Interviewer: The target is a DUF721 domain-containing protein from Comamonadaceae: MHSRRHIAISLEQAAHTSPMLSSLVKQAQDANARLKCIAPLLPPGLRPHVQPGPLEGDVWCLIVKNSAAASKLRHLLPGLEAHLRNKGWNVNRIQIKILNASPWQSPM

The starting nanobody, numbered sequentially along its chain, is: EVQLLESGGGLVQPGGSLRLSCAASGFIFDIYLMSWVRQAPGKGPEWVSGINPASGYIYYADSVQGRFTISRDNSKNTLYLQMNSLRAEDTAVYYCARPLQFWYNDRLLVLSIDSRGQGTLVTVSS

This is the structural model for those sequences.
Amino acid sequence: MHSRRHIAISLEQAAHTSPMLSSLVKQAQDANARLKCIAPLLPPGLRPHVQPGPLEGDVWCLIVKNSAAASKLRHLLPGLEAHLRNKGWNVNRIQIKILNASPWQSPM
Amino acid sequence: EVQLLESGGGLVQPGGSLRLSCAASGFIFDIYLMSWVRQAPGKGPEWVSGINPASGYIYYADSVQGRFTISRDNSKNTLYLQMNSLRAEDTAVYYCARPLQFWYNDRLLVLSIDSRGQGTLVTVSS
């Protein structure tokens, strides 16, 4: 009784069977958890303009939409960094990247 | 505890309209990309639409482009889907979903569904 069945693989199972995809999922989970941790410290008007970015060593990148959001966020960084460390995250510095050239296009 | 509660489904004639709502609680809503996913009877799930926290980036599946409009109200922790010009093939259970998002190579990636609700049934039939 040998049948070749198509095995339905959940996204979580696929992540476990592909080291590269598993690494991306773990990075995404970590970045989202860090954003969740700092979100209460962000002004409500700023929160929607901040997105989680990659972690390179102990430098965490935060993505913002424009220079106005970057300017507001920059004043908060010392407090955000301290809060993350206090909660047990390994973060030396938060780096801001402005993605104003976002691929988002208004419908024509 | 993350909770997503869809509502607004029902029976509608072809060409009709419905407005779906999703009430979110248990998390800070305005930091997450949100999406609608649908599952027709006997079929796998299909991504319908997504919207980022600031509403500046919106995605629609080709099958609904121009007919459906996603929106959100961050002050009310609510996600919406306005569905116009409904067709029989739009019949499905519609789920509110919170994707796992990640910025990679200057693009926002959606890697999986982190959380979703129990769904609301939309039936388009004469």

Designer: Every structure and effect here comes from a model's prediction of the interface, with nothing measured in a lab.

Interviewer: What does L100->N + Y104->L do to the binder?

Designer: It is expected to reduce affinity. In the starting CDR3, L100 rests against target A28, Q29 and N32, and Y104 against target L24. The variant has no reliable pose, so loss of nonpolar contact is only an inference.

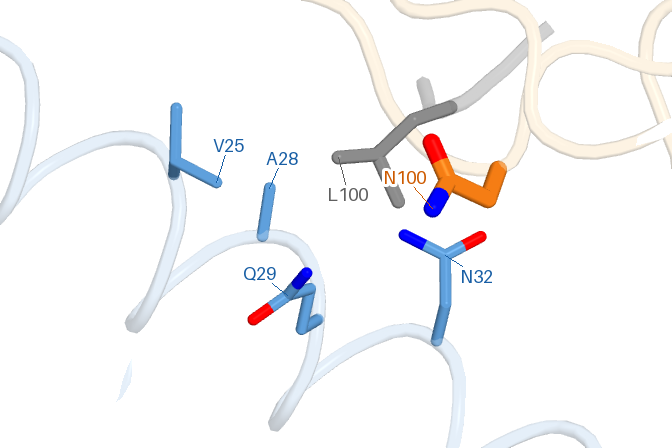
L100->N laid onto the earlier pose, with the old side chain gray, the new one orange, and target V25, A28, Q29 and N32 blue. Throughout, dashed lines are the polar contacts of just the one model drawn; some don't hold up in repeat predictions, and the text doesn't count them.

Interviewer: How about Y57->E + Q101->W?

Designer: That design is expected to be a much weaker binder than the start. Y57 in CDR2 originally touches target W104, while Q101 in CDR3 makes a backbone hydrogen bond to target N32. The new placement is uncertain, and either change could be responsible.

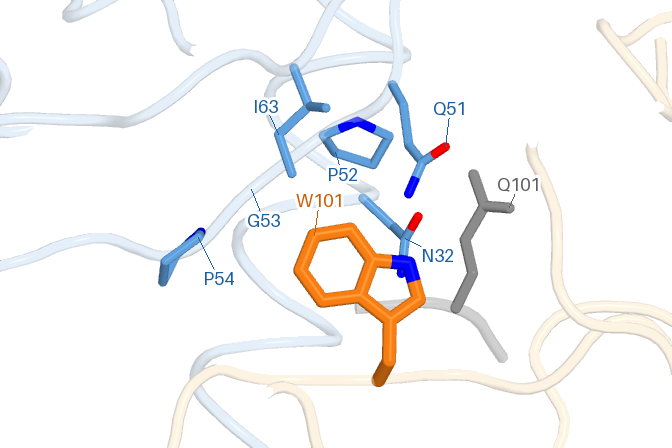
Q101->W with target N32, Q51, P52 and I63.

Interviewer: And I28->V + F102->N?

Designer: Affinity is expected to fall sharply. I28 in CDR1 lies against target A39 and P40, and F102 in CDR3 against target Q27, A28, A31 and P54. No dependable pose emerges, but both changes remove hydrophobic surface that probably suits these patches.

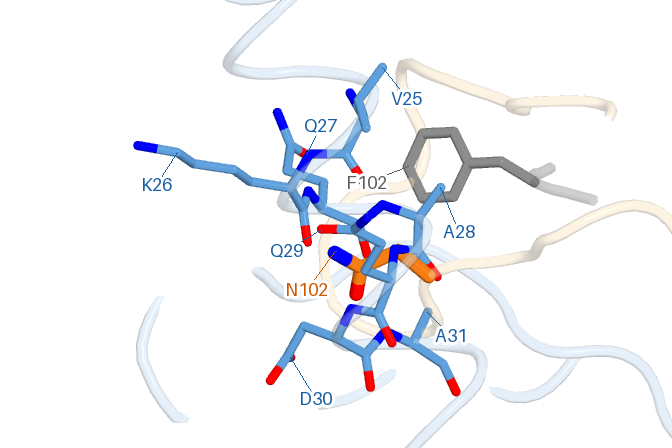
F102->N laid onto the earlier pose, near target Q27, A28 and A31.

Interviewer: What about G56->D + R107->I?

Designer: This pair is expected to enhance affinity greatly, and it becomes the running best. In CDR2, G56 only grazes target K65, whereas D56 forms a salt bridge with it. In CDR3, R107 has no stable partner, whereas I107 meets target H6. The pose shifts, and binder V110 gains a backbone hydrogen bond with target I7. Charge pairing and added packing may both contribute.

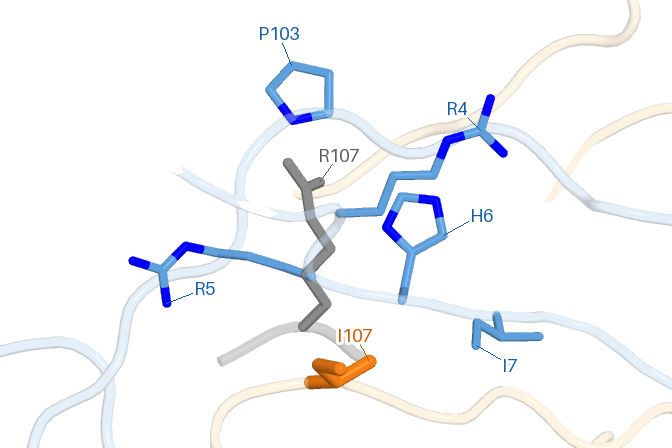
R107->I beside target R5, H6 and I7.

Interviewer: On that background, what does G50->F + F102->W do?

Designer: A much weaker binder is expected. Position 50 in CDR2 makes no lasting contact either way, and W102 touches the same target residues as F102. Target L24 trades binder Y104 for L111. These contacts do not explain so large a drop.

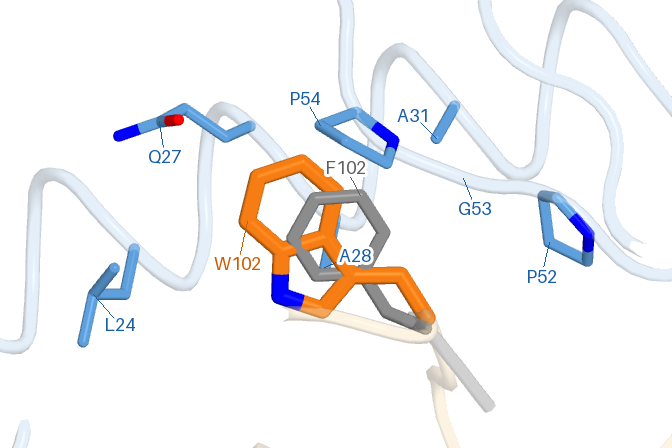
F102->W among target Q27, A28, A31, G53 and P54.

Interviewer: And D30->K + Y104->E?

Designer: It is expected to reduce affinity greatly. D30 in CDR1 touches target P48 and forms a salt bridge with target R47, while K30 holds neither. Binder Y104 leans on target L24, but E104 merely brushes target Q51 in a different pose. Putting a positive charge near arginine and a negative one near leucine plausibly disfavors the earlier arrangement.

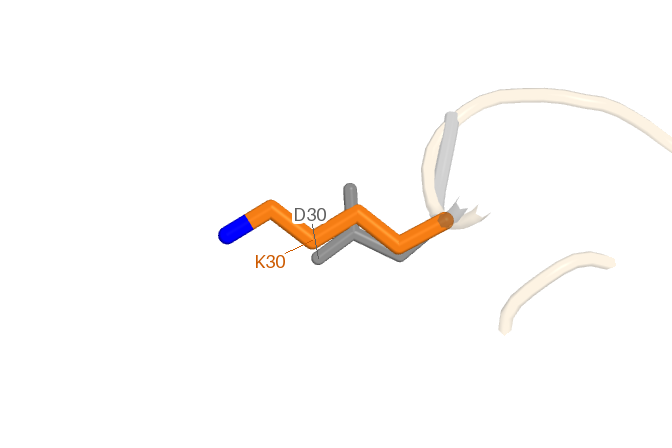
D30->K with the old binder laid onto the new pose and no target residue close enough to draw.

Interviewer: How does P99->N + Q101->Y fare?

Designer: This design is expected to be a stronger binder and is carried forward as the running best. In CDR3, P99 has no regular contact, and N99 only skims target N32. Y101 keeps the backbone hydrogen bond to N32 and extends its packing from target P52 to Q51, perhaps thanks to its broad ring. Elsewhere, binder N52 gains a hydrogen bond to target Q51, while binder V110 loses its bond with target I7. Neither change can take the credit alone.

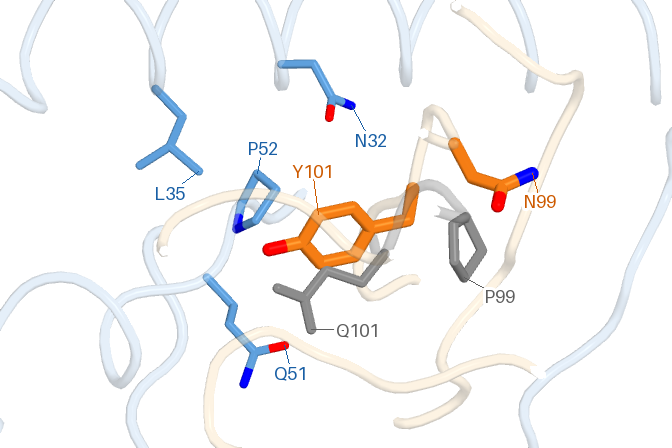
P99->N + Q101->Y with target N32, L35, Q51 and P52.

Interviewer: From there, what about N99->Y + L100->Q?

Designer: A large reduction in affinity is expected. Binder N99 sits at the edge of target N32, and binder L100 covers target Q29 and N32. The variant cannot be placed confidently, though crowding at 99 or added polarity at 100 could be the cause.

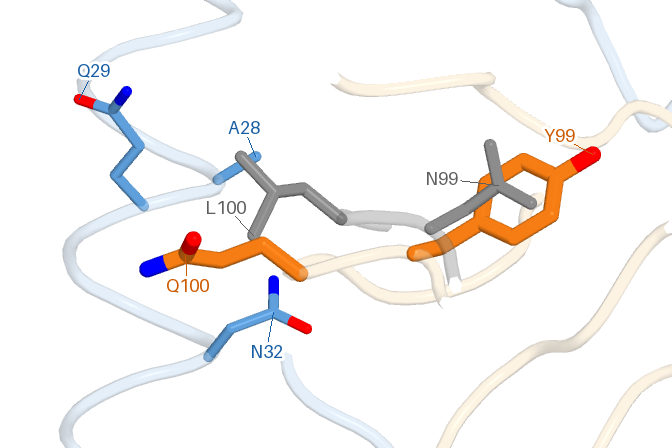
N99->Y + L100->Q laid onto the earlier pose, by target A28, Q29 and N32.

Interviewer: What happens with I31->L + A54->Y?

Designer: It is expected to be a far weaker binder. I31 in CDR1 contacts target L35, K36, A39 and R47, and leucine loses K36. In CDR2, A54 hardly reaches target P48 and H49, while Y54 settles against H49. Binder N52 also loses its hydrogen bond. Altered branching or extra bulk may disturb the neighboring fit.

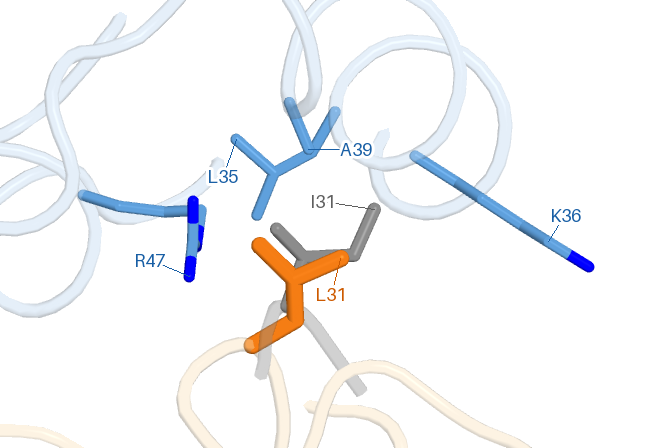
I31->L with target L35, K36, A39 and R47.

Interviewer: And D30->K + P53->W?

Designer: Expected affinity drops steeply. The acid that pairs with target R47 is gone, and P53 in CDR2, which rests on target P48, becomes much larger. Without a trustworthy pose, repulsion and crowding remain guesses.

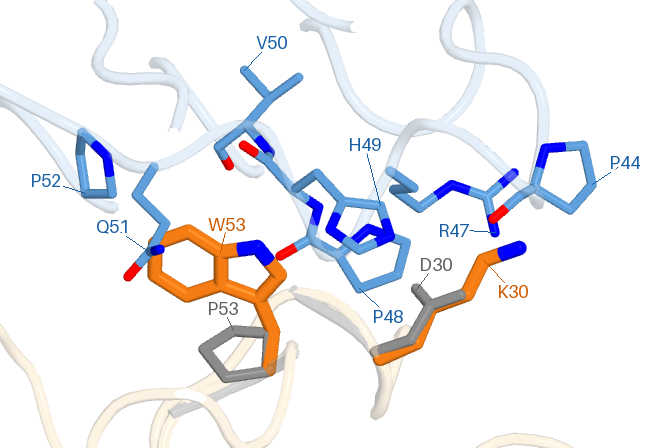
D30->K + P53->W laid onto the earlier pose, near target R47, P48 and H49.

Interviewer: What does I28->W + L108->R give?

Designer: It is expected to give a much weaker binder. In the running best, I28 fits against target A39, P40 and R47, and L108 in CDR3 pairs its backbone with that of target I7. The new contacts are unresolved. Tryptophan may be too large, or arginine may unsettle the pairing.

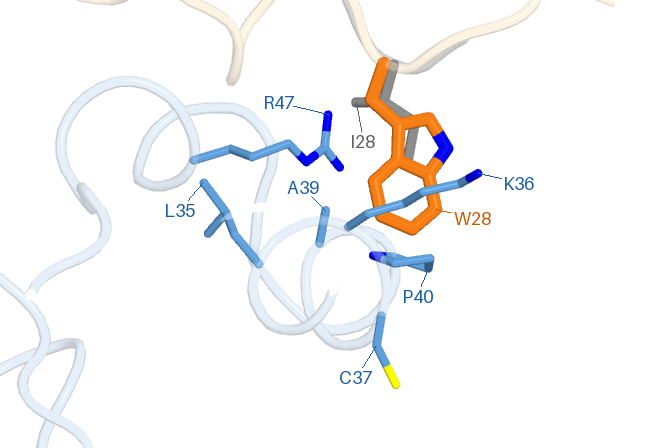
I28->W laid onto the earlier pose, beside target A39, P40 and R47.

Interviewer: How about Y101->R + F102->S?

Designer: These changes are expected to reduce affinity severely. Binder Y101 lies on target Q51 and P52, while binder F102 spans target L24, Q27, A28 and P52 through P54. Removing both rings probably strips away central packing, although no firm pose shows it.

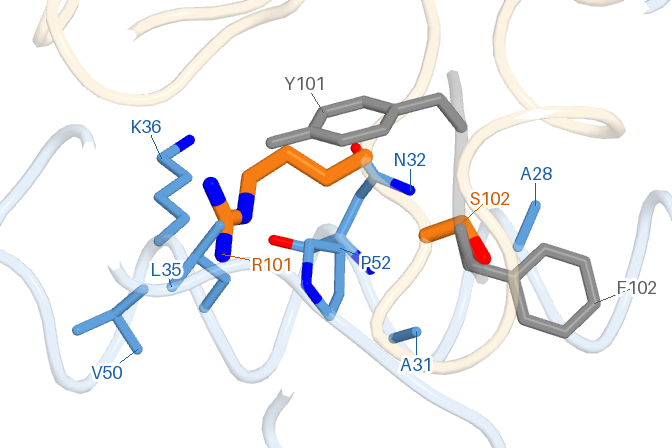
Y101->R + F102->S laid onto the earlier pose, with target A28, N32 and P52.

Interviewer: And F102->V + V110->I?

Designer: A weaker binder is expected. V102 retains only target A28 and G53 from the ring's broad footprint. In CDR3, V110 makes backbone bonds with target I9 and L11, whereas I110 pairs with I7 and I9 and touches H6. Binder L108 gains a backbone bond with target R5, but the gains apparently fail to offset the lost packing.

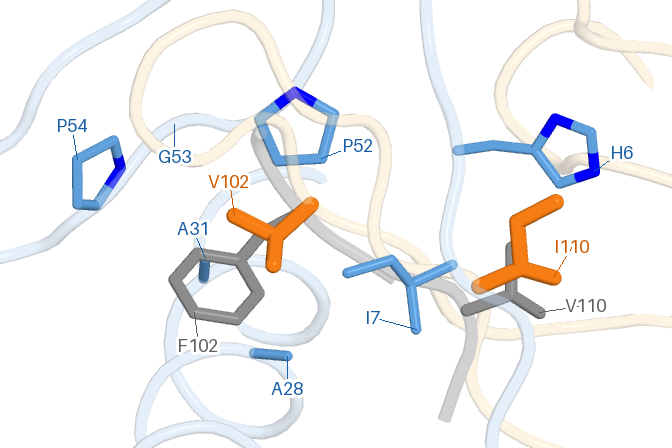
F102->V + V110->I with target H6, I7, A28 and G53.

Interviewer: What about D30->I + A54->V?

Designer: That is expected to reduce affinity greatly. Binder I30 still touches target R47 and P48 but cannot form the salt bridge. V54 sits more fully on target P48 and H49 than alanine does, yet binder N52 loses its hydrogen bond. Nonpolar contact seems a poor substitute for these polar links.

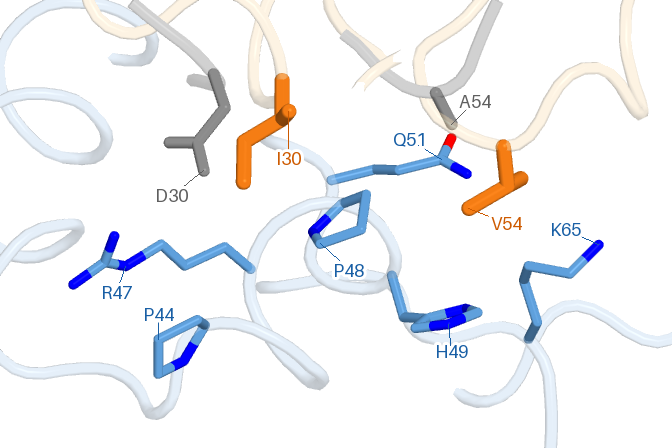
D30->I + A54->V near target R47, P48 and H49.

Interviewer: How does Y101->D + F102->L compare?

Designer: It is expected to be a far weaker binder than the running best. The pose shifts, D101 only grazes the tyrosine's partners, target N32, Q51 and P52, and L102 keeps just target A28. The smaller side chains probably cannot fill the space the rings occupy.

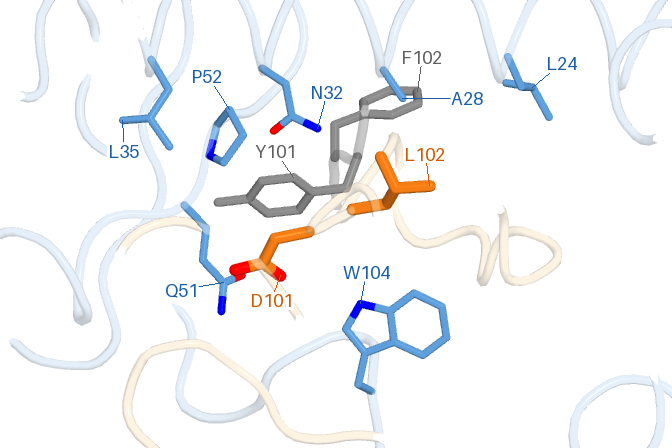
Y101->D + F102->L with target A28, N32, Q51 and P52.

Interviewer: And W103->L + L108->M?

Designer: Affinity is expected to be much lower. In CDR3, L103 keeps the tryptophan's backbone bond with target P52 and its packing against Q51 and I63, but loses target H6 and L99 and the hydrogen bond to Q51. As the pose shifts, binder position 108 trades its backbone bond with target I7 for contact with target W104. Either loss could matter.

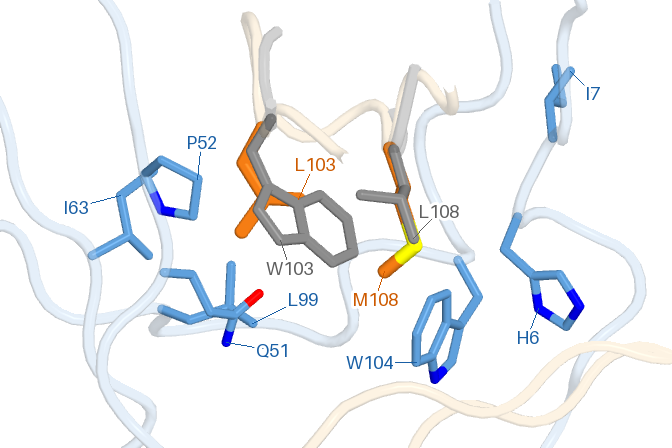
W103->L + L108->M among target H6, I7, Q51, I63, L99 and W104.

Interviewer: Which design is best overall?

Designer: The one carrying G56->D + P99->N + Q101->Y + R107->I, expected to be a much stronger binder than the start: EVQLLESGGGLVQPGGSLRLSCAASGFIFDIYLMSWVRQAPGKGPEWVSGINPASDYIYYADSVQGRFTISRDNSKNTLYLQMNSLRAEDTAVYYCARNLYFWYNDILLVLSIDSRGQGTLVTVSS

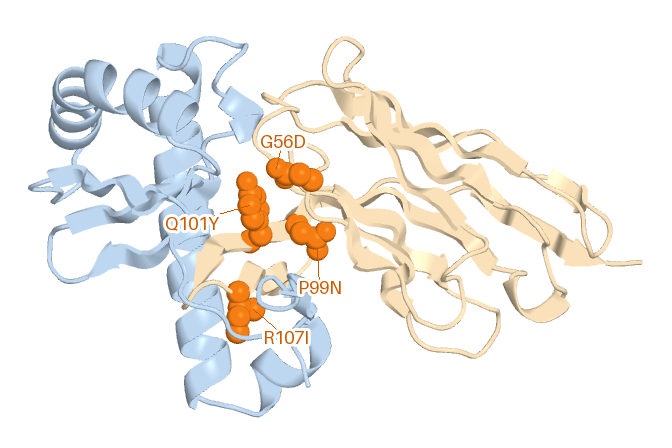
The whole final complex, with the target pale blue, the binder pale orange and side chains that differ from the start as orange spheres.

Interviewer: What does this target want from a binder?

Designer: The changes come in pairs, so individual preferences are inferred. The predictions favor an aromatic CDR3 core: Y101 on target Q51 and P52, F102 between the target's A28 helix and P52 strand, and W103 reaching target Q51, I63 and L99. Nearby, they favor nonpolar L100 against target Q29 and N32, and a hydrophobic stretch from I107 to L111 that pairs its backbone with target I7, I9 and L11.

Around that core, they favor acids at binder 30 and 56, facing target R47 and K65, isoleucines at 28 and 31 near target A39, and a hydrogen bond from binder N52 to target Q51. They disfavor designs that remove the acid at 30, put a charge at 101, shrink W103 or replace F102, even with a larger ring.